Reshaping a minibinder against a DUF4377 protein

An arginine stood out from a strand of the target, a DUF4377 domain-containing protein from Pseudomonadota, offering a positive charge and a long side chain to pack against. Nearby lay a patch of phenylalanines and a loop with backbone groups available for hydrogen bonding. The starting design for this site was a minibinder of 65 residues. Binding was never measured, and all the structures and effects described here came from computational prediction.

Target sequence: MSYRLTLLALGAALLAGCASPTAPARQGPAPAMEQLQGEWKQTGAGDKGILLRIDQQRLFAKAGCNGMFGPAAIDGGKLRAERLASTLMMCPPEAMQRDAKLSRQLEAGMDVSLDGERLKLSDGKDALIFERQPQGEIKFIYVAAERKACTGVAPMQCLQVRADKSKPWELHYGEIEGFQPEPGVAYRLRIKEVKVDNPPADASSIRWILDLVVEQEVVKKP

Starting binder: MKKFKLYVSDKLLKEFSKFFKDKDDIQKHFDKFVEENGFEDPDEAMYEFFKELWDAIDEEEKRRR

Here is the predicted structure of the unmutated complex.
Amino acid sequence: MSYRLTLLALGAALLAGCASPTAPARQGPAPAMEQLQGEWKQTGAGDKGILLRIDQQRLFAKAGCNGMFGPAAIDGGKLRAERLASTLMMCPPEAMQRDAKLSRQLEAGMDVSLDGERLKLSDGKDALIFERQPQGEIKFIYVAAERKACTGVAPMQCLQVRADKSKPWELHYGEIEGFQPEPGVAYRLRIKEVKVDNPPADASSIRWILDLVVEQEVVKKP
Amino acid sequence: MKKFKLYVSDKLLKEFSKFFKDKDDIQKHFDKFVEENGFEDPDEAMYEFFKELWDAIDEEEKRRR
């Protein structure tokens, strides 16, 4: 009998402890659109992460297949975009479902909070966490299905890249941040090229950060 | 020549009615915009095209004040 009462008391304490870690207690003033300016990429989603771009009172977003763009505002602590135009490409159903879900979330409005360089959007069911992207130049490149032996500081395997199909392959020393190529798969990528001020002696003066996988093609037999 | 299909709702089309007659007209102008500017990415093409339209609407509203 006392053990059952002790378990209930310990259970209540454990439940209170579990309830205490829930994050909603932290609330600052809702951010303004001016604080959200720039480009954002969803964390933890790799090459399938949501891209978000806010420029003045306008929003671009892409969750899978078709980008969407239109006016946006923060009202009552919610980021809302009701009048979105989009592209209408045919894609696998899962990618189009991600677009449709994001479109509905933005039309309904999402609770918005900003903590340094991390942006959170929430609708009570989902929480979308974003990292602010560095400023850089958008470029499109092709990546070959196979690496090629090359010599940087030491012997290594380089990505083969080119700006368009009419140009010869060039060796890219290093990696493309956020990009995990599969052997035997060729890619067309949209990347952000970020100039590095005062790079370390053995590091590139240029960072290539994956923005979006535009196309991919299996080239090699399994 | 890259061609990217657009979706524009009837409600949104009304906001652009000073510039376009219908959805087919928007699509034709977008196709020309893509070709003339050499866009290879549909996201950037759409972004720049609609940014210019919203800028034009905003400028028109400022002149009527």

Each variant was built on the best design so far, the baseline, and compared with it. All replacements were in the binder.

The first variant, Phe19→Tyr/Met46→Tyr, was expected to reduce affinity greatly. Phe19, in the binder's first helix, had made no lasting contact with the target. Met46, in the third helix, had nestled among the target's Phe60, Gly67, Met68, Ser86 and Thr87. A rigid ring tipped with a hydroxyl may have suited that space poorly, but the variant could not be placed reliably, and neither replacement could be blamed alone.

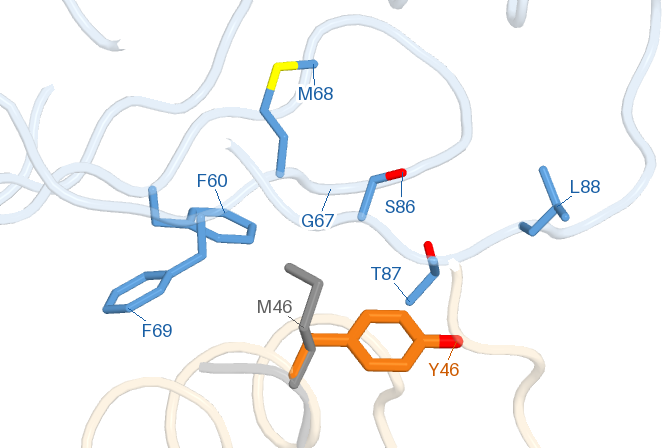
Met46→Tyr laid onto the earlier pose near target Phe60, Met68 and Thr87, with the old side chain gray, the new one orange and target residues blue. In every panel, a dashed line is a polar contact in that particular model; the text goes by what most predictions agree on, which may be fewer bonds.

Lys5→Gln, in the binder's opening loop, was predicted to be harmless but no improvement, so it was not kept. Both residues rested against the target's Leu88 and hydrogen-bonded to it backbone to backbone. Such a bond needs no particular side chain, which probably explained the tolerance.

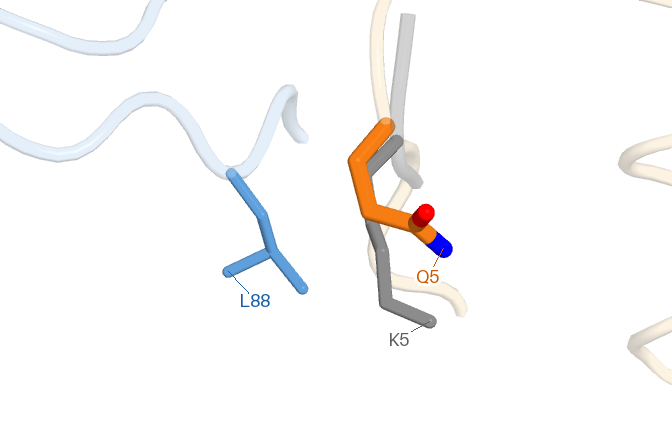
Lys5→Gln beside target Leu88.

With Glu44→Tyr, in the third helix, expected affinity hardly moved. The glutamate's salt bridge to the target's Arg53 gave way to tyrosine packing against target Phe140, and the binder's Tyr47 lost its hydrogen bond to target Asp55. Gains and losses may have cancelled, and the baseline stood.

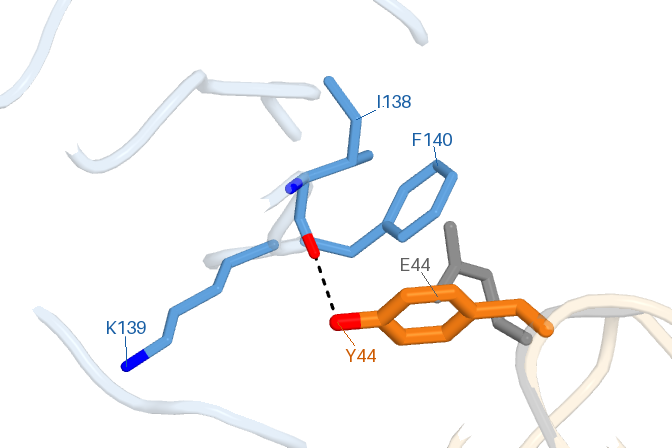
Glu44→Tyr near target Ile138, Lys139 and Phe140, with the old binder laid onto the new pose.

Next came Lys5→His/Asp41→Glu/Tyr47→Phe, which was predicted to be very harmful. In the baseline, Lys5 had paired with target Leu88, while Asp41, in a binder loop, had touched target Phe140 and formed a salt bridge with target Arg190. Tyr47 had lain against the target's Arg53, Phe60 and Phe69 and hydrogen-bonded to its Asp55. Lengthening the acid or removing the hydroxyl could have upset these polar contacts, but without a dependable model of the complex the cause stayed open.

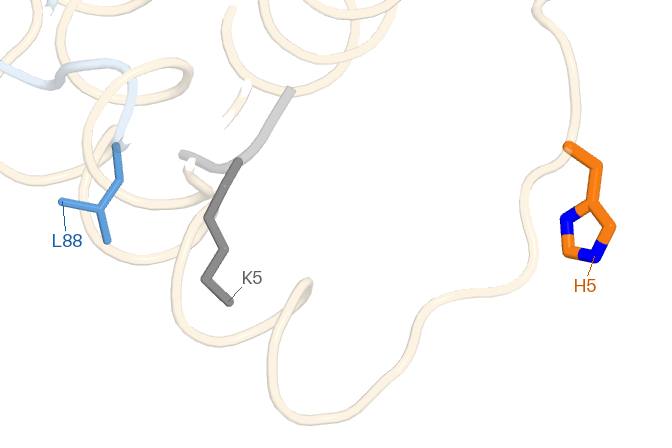
Lys5→His laid onto the earlier pose beside target Leu88.

A large drop in affinity was expected from Leu6→Asn/Asp43→Asn/Asp55→Ser. The binder's Leu6 had only grazed the target loop from Ser86 to Leu88. On its third helix, Asp43 and Asp55 had formed salt bridges with the target's Lys62 and Arg58, respectively. Removing negative charges that faced a basic surface was a plausible cause, although no trustworthy pose emerged and the leucine may also have mattered.

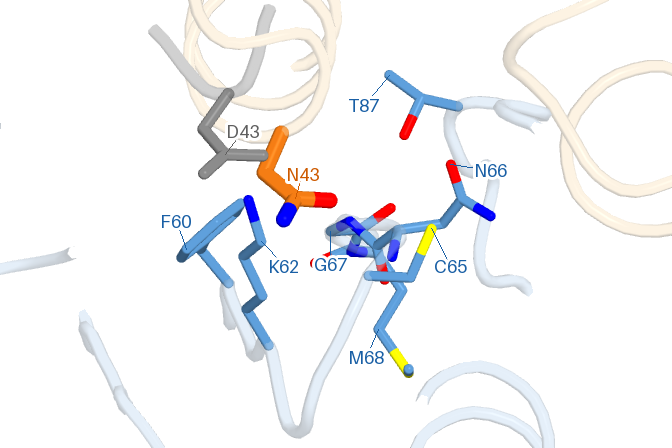
Asp43→Asn laid onto the earlier pose near target Phe60, Lys62 and Gly67.

Met46→Tyr/Lys51→Arg was predicted to be strongly harmful. Lys51, on the binder's third helix, had sat close to the like charge of target Arg58, and arginine preserved that charge. Tyrosine again displaced the methionine next to target Phe60, and again the binding arrangement was uncertain. Suspicion therefore fell on Tyr46, though it was never tried alone.

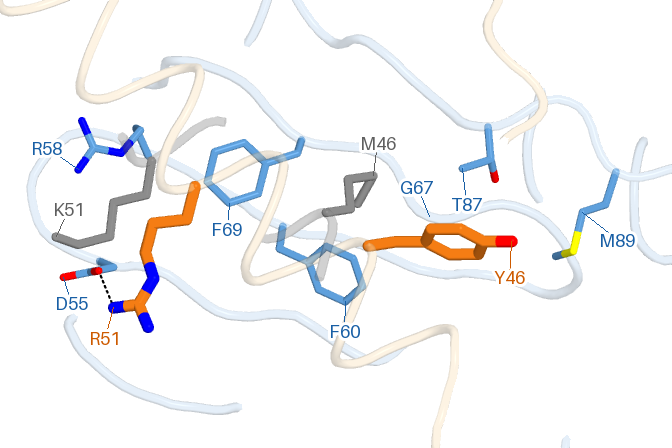
Met46→Tyr/Lys51→Arg with target Asp55, Arg58, Phe60 and Phe69.

Lys51→Gln/Trp54→Met, still made on the starting design, was expected to enhance affinity, and it became the baseline. The neutral glutamine hydrogen-bonded to the target's Asp55 and Arg58 and leaned on its Phe69. A helical turn along, methionine covered target Arg58, Phe69 and Pro71 as tryptophan had, adding a backbone hydrogen bond with Arg58. Elsewhere, binder Ser9 gained hydrogen bonds to target Leu84, while binder Glu44 lost its salt bridge and Tyr47 its hydrogen bond. Trading charge repulsion for hydrogen bonding was an appealing explanation, but the credit belonged to the pair.

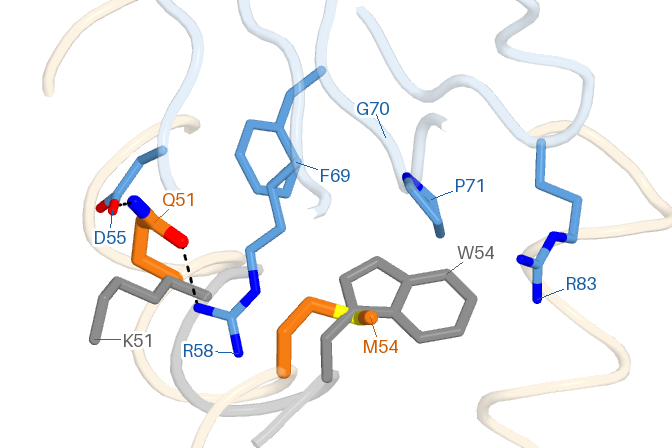
Lys51→Gln/Trp54→Met with target Asp55, Arg58, Phe69 and Pro71.

Pro42→Glu/Tyr47→Gln, both in the third helix, was expected to reduce affinity sharply. Glutamate touched the target's Thr87 and Met89, as proline had. The new glutamine still reached target Phe60 and Phe69 and hydrogen-bonded to target Arg53, but the binder's Gln51 lost its hydrogen bond to Arg58 and its packing against Phe69. A small polar amide was probably a poor substitute for a ring on this aromatic patch, though losing proline at the start of the helix may have contributed.

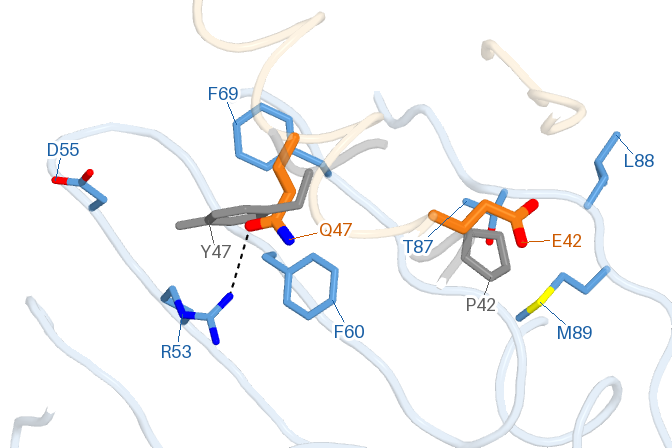
Pro42→Glu/Tyr47→Gln with target Arg53, Phe60, Phe69, Thr87 and Met89.

The single replacement Met46→Phe was predicted to be helpful and was carried forward. The ring kept methionine's contacts with the target's Phe60, Gly67, Met68, Ser86 and Thr87, and also reached its Phe69 and Ala85. Meanwhile, binder Phe4 settled against target Thr87 and Met89, and binder Leu12 against target Pro71. Phenylalanine seemed to fill the pocket more completely. In hindsight, any trouble with tyrosine here probably came from its hydroxyl, which needs extra room and is costly to bury without a partner.

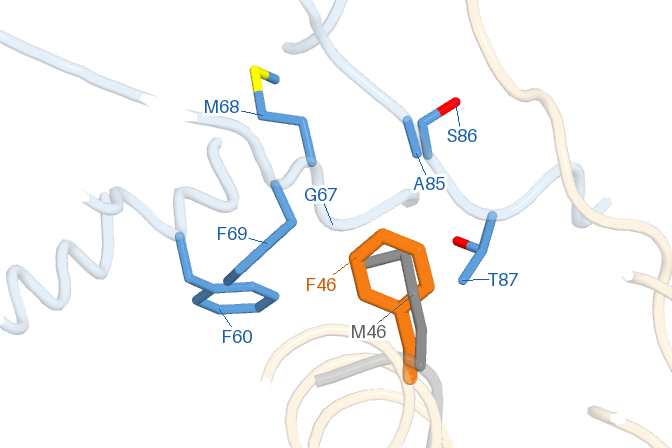
Met46→Phe among target Phe60, Met68, Phe69, Ala85 and Thr87.

In the opening loop, Phe4→Trp/Leu6→Ile/Ser9→Pro was predicted to be neutral, leaving the baseline in place. Tryptophan gave up the phenylalanine's contacts with target Thr87 and Met89, while isoleucine picked up Thr87. Proline, which has neither a backbone NH nor a hydroxyl, lost serine's hydrogen bonds to target Leu84 and instead lay against the target's Arg83, Leu84 and Ala85. These exchanges apparently balanced.

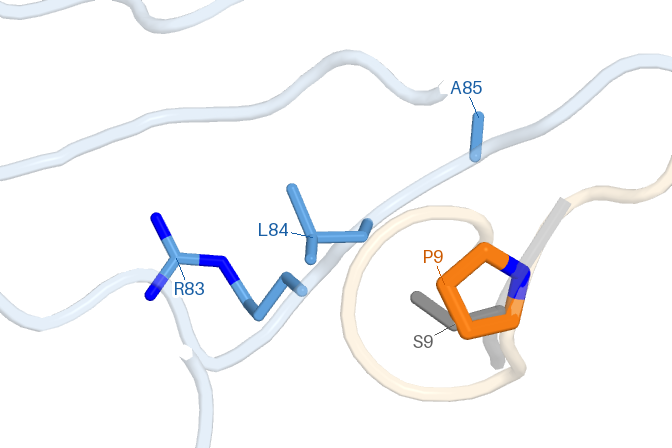
Ser9→Pro beside target Arg83, Leu84 and Ala85.

Leu6→Ile/Ser9→Pro was expected to reduce affinity and was set aside. Both new residues made the same contacts as in the previous variant, but the binder's Phe4 came away from target Thr87 and Met89, and its Leu12 from target Arg83. The two variants differed only at position 4, so tryptophan appeared to compensate in this setting, for reasons its contacts did not reveal.

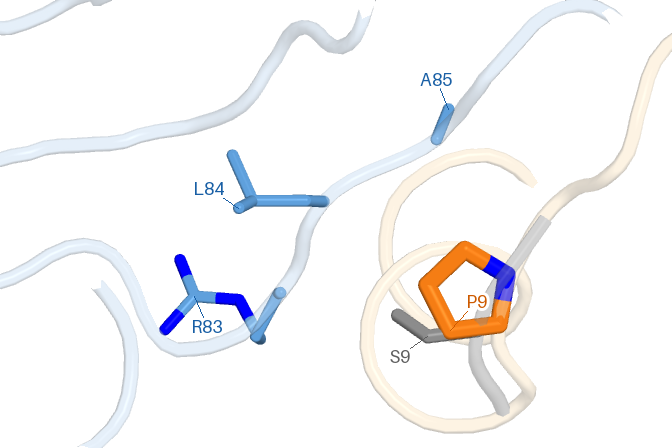
Ser9→Pro, from Leu6→Ile/Ser9→Pro, with target Arg83, Leu84 and Ala85.

Then came Phe4→Trp/Ser9→Pro/Phe50→Met, which was expected to enhance affinity and took over as the baseline. Tryptophan now rested on the target's Met89, and proline again met its Arg83, Leu84 and Ala85. In the third helix, methionine touched target Phe69 and Ala85, just as phenylalanine had. Compared with the earlier variant carrying Trp4 and Pro9, this one both retained Leu6 and introduced Met50. A flexible methionine may have eased the fit, but no single replacement could claim the gain.

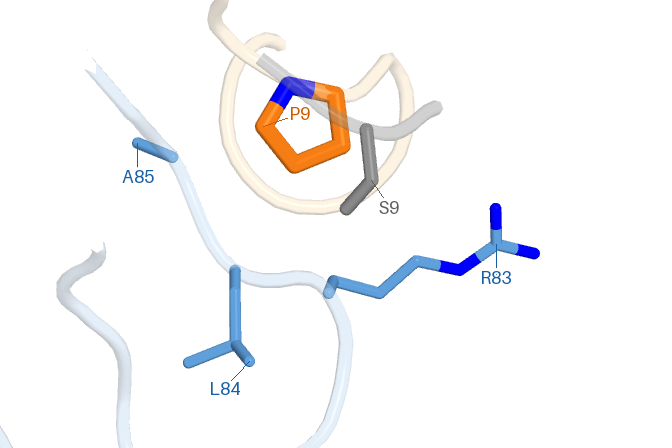
Ser9→Pro, from Phe4→Trp/Ser9→Pro/Phe50→Met, with target Arg83, Leu84 and Ala85.

Leu6→Ala was predicted to be harmful, so leucine stayed. Neither side chain did more than brush the target loop. Yet binder Phe46 lost touch with target Gly67 and Met68, and a salt bridge from binder Lys11 to target Glu82 disappeared, although binder Glu40 gained one with target Arg188. Leucine may have worked indirectly, supporting the binder's own shape.

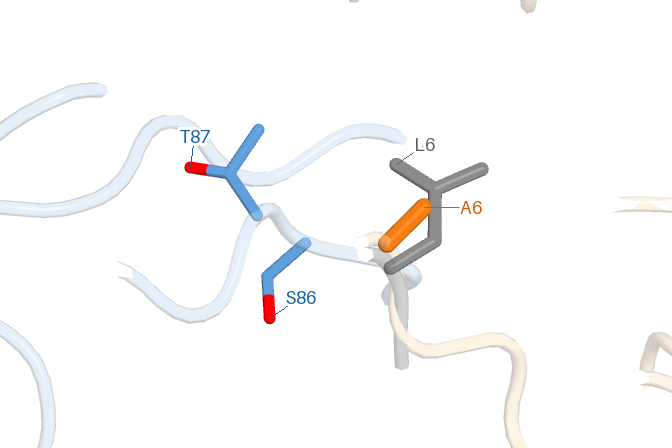
Leu6→Ala near target Ser86 and Thr87.

For Lys5→Pro/Pro42→Ala, the prediction was essentially no change, and neither replacement was adopted. Alanine sat against target Met89 as proline had, and position 5 kept its backbone hydrogen bond with target Leu88. Since proline cannot donate such a bond, the binder presumably contributed its carbonyl oxygen.

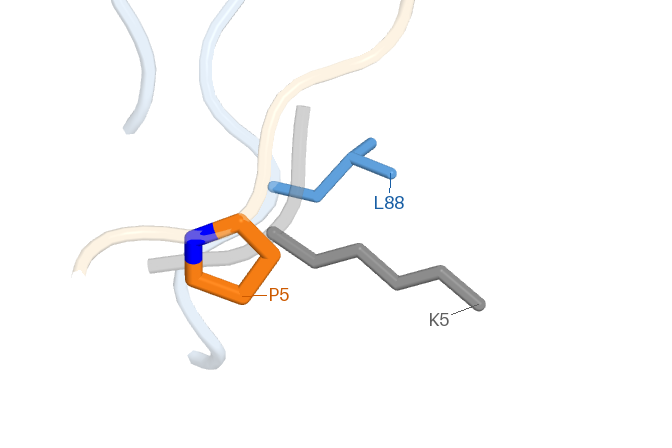
Lys5→Pro, from Lys5→Pro/Pro42→Ala, beside target Leu88.

On its own, Lys5→Pro was predicted to be harmless, without displacing the baseline. The backbone bond to target Leu88 persisted. The salt bridge between binder Lys11 and target Glu82 was lost, suggesting that it contributed little.

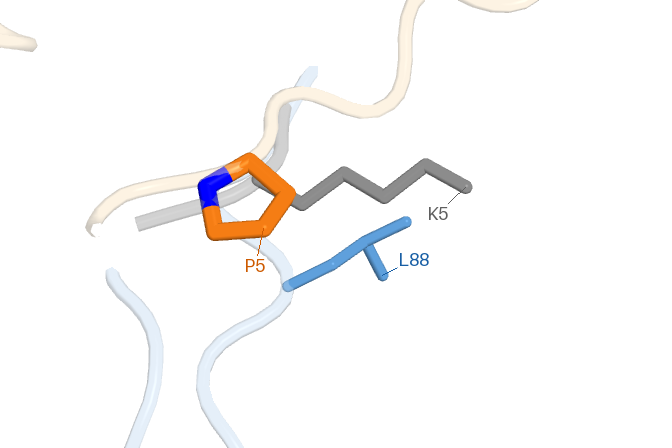
Lys5→Pro alone beside target Leu88.

Lys11→Glu/Lys14→Glu, in the first helix, left expected affinity about the same and was not retained. Position 11 lost its salt bridge to target Glu82 but still lay along target Arg83, while position 14 had no persistent contact before or after. Charge seemed to matter little at this edge.

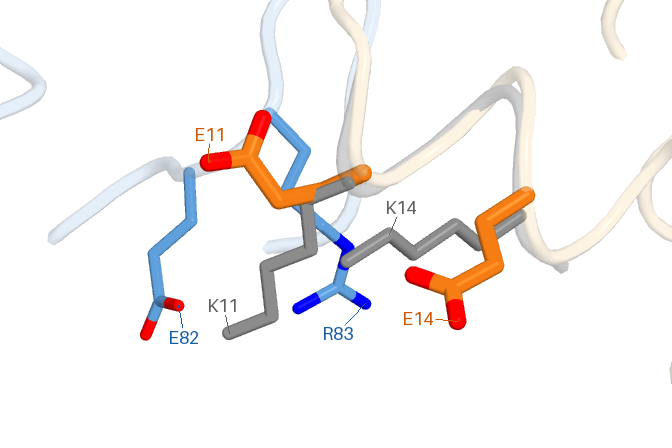
Lys11→Glu/Lys14→Glu with target Glu82 and Arg83.

Lys62→Arg, near the end of the binder's third helix, was predicted to make no real difference, and the baseline remained. Neither residue engaged the target in any sustained way.

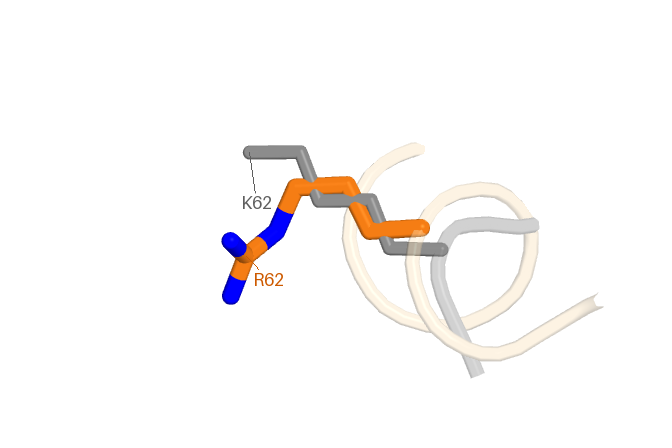
Lys62→Arg in the binder, with no target residue near enough to draw.

The best design overall thus carried Phe4→Trp/Ser9→Pro/Met46→Phe/Phe50→Met/Lys51→Gln/Trp54→Met. Its interface was modelled with confidence, and together these replacements were expected to enhance affinity greatly over the start.

Final binder: MKKWKLYVPDKLLKEFSKFFKDKDDIQKHFDKFVEENGFEDPDEAFYEFMQELMDAIDEEEKRRR

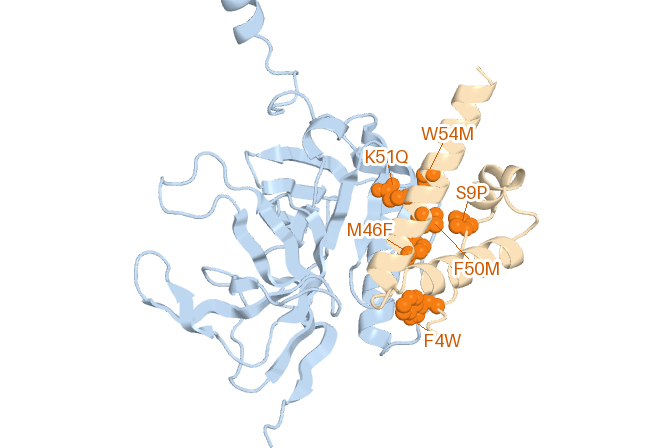
The whole final complex, with the target pale blue, the binder pale orange and side chains that differ from the start as orange spheres.

So what did this target want? At the centre, the predictions favored a binder helix presenting phenylalanine at 46 and tyrosine at 47 to the patch around target Phe60 and Phe69. In combination with other replacements, they favored methionines at 50 and 54 and a neutral, hydrogen-bonding glutamine at 51, next to target Arg58. Around that core, the best design kept acids at 41, 43 and 44, facing the target's Arg190, Lys62 and Arg53, and at 55 and 58, facing its Arg58.

Along the target loop, the predictions favored backbone pairing through binder positions 5 and 7, leucine at 6, and tryptophan at 4 accompanying proline at 9. Binder positions 5, 11, 14 and 62 tolerated change, as did 42 with alanine and 44 with tyrosine. The predictions argued against alanine at 6 and, less certainly because the replacements came in groups, against tyrosine at 46, positive charge at 51, losing Tyr47, or neutralizing the binder's acids at 43 and 55.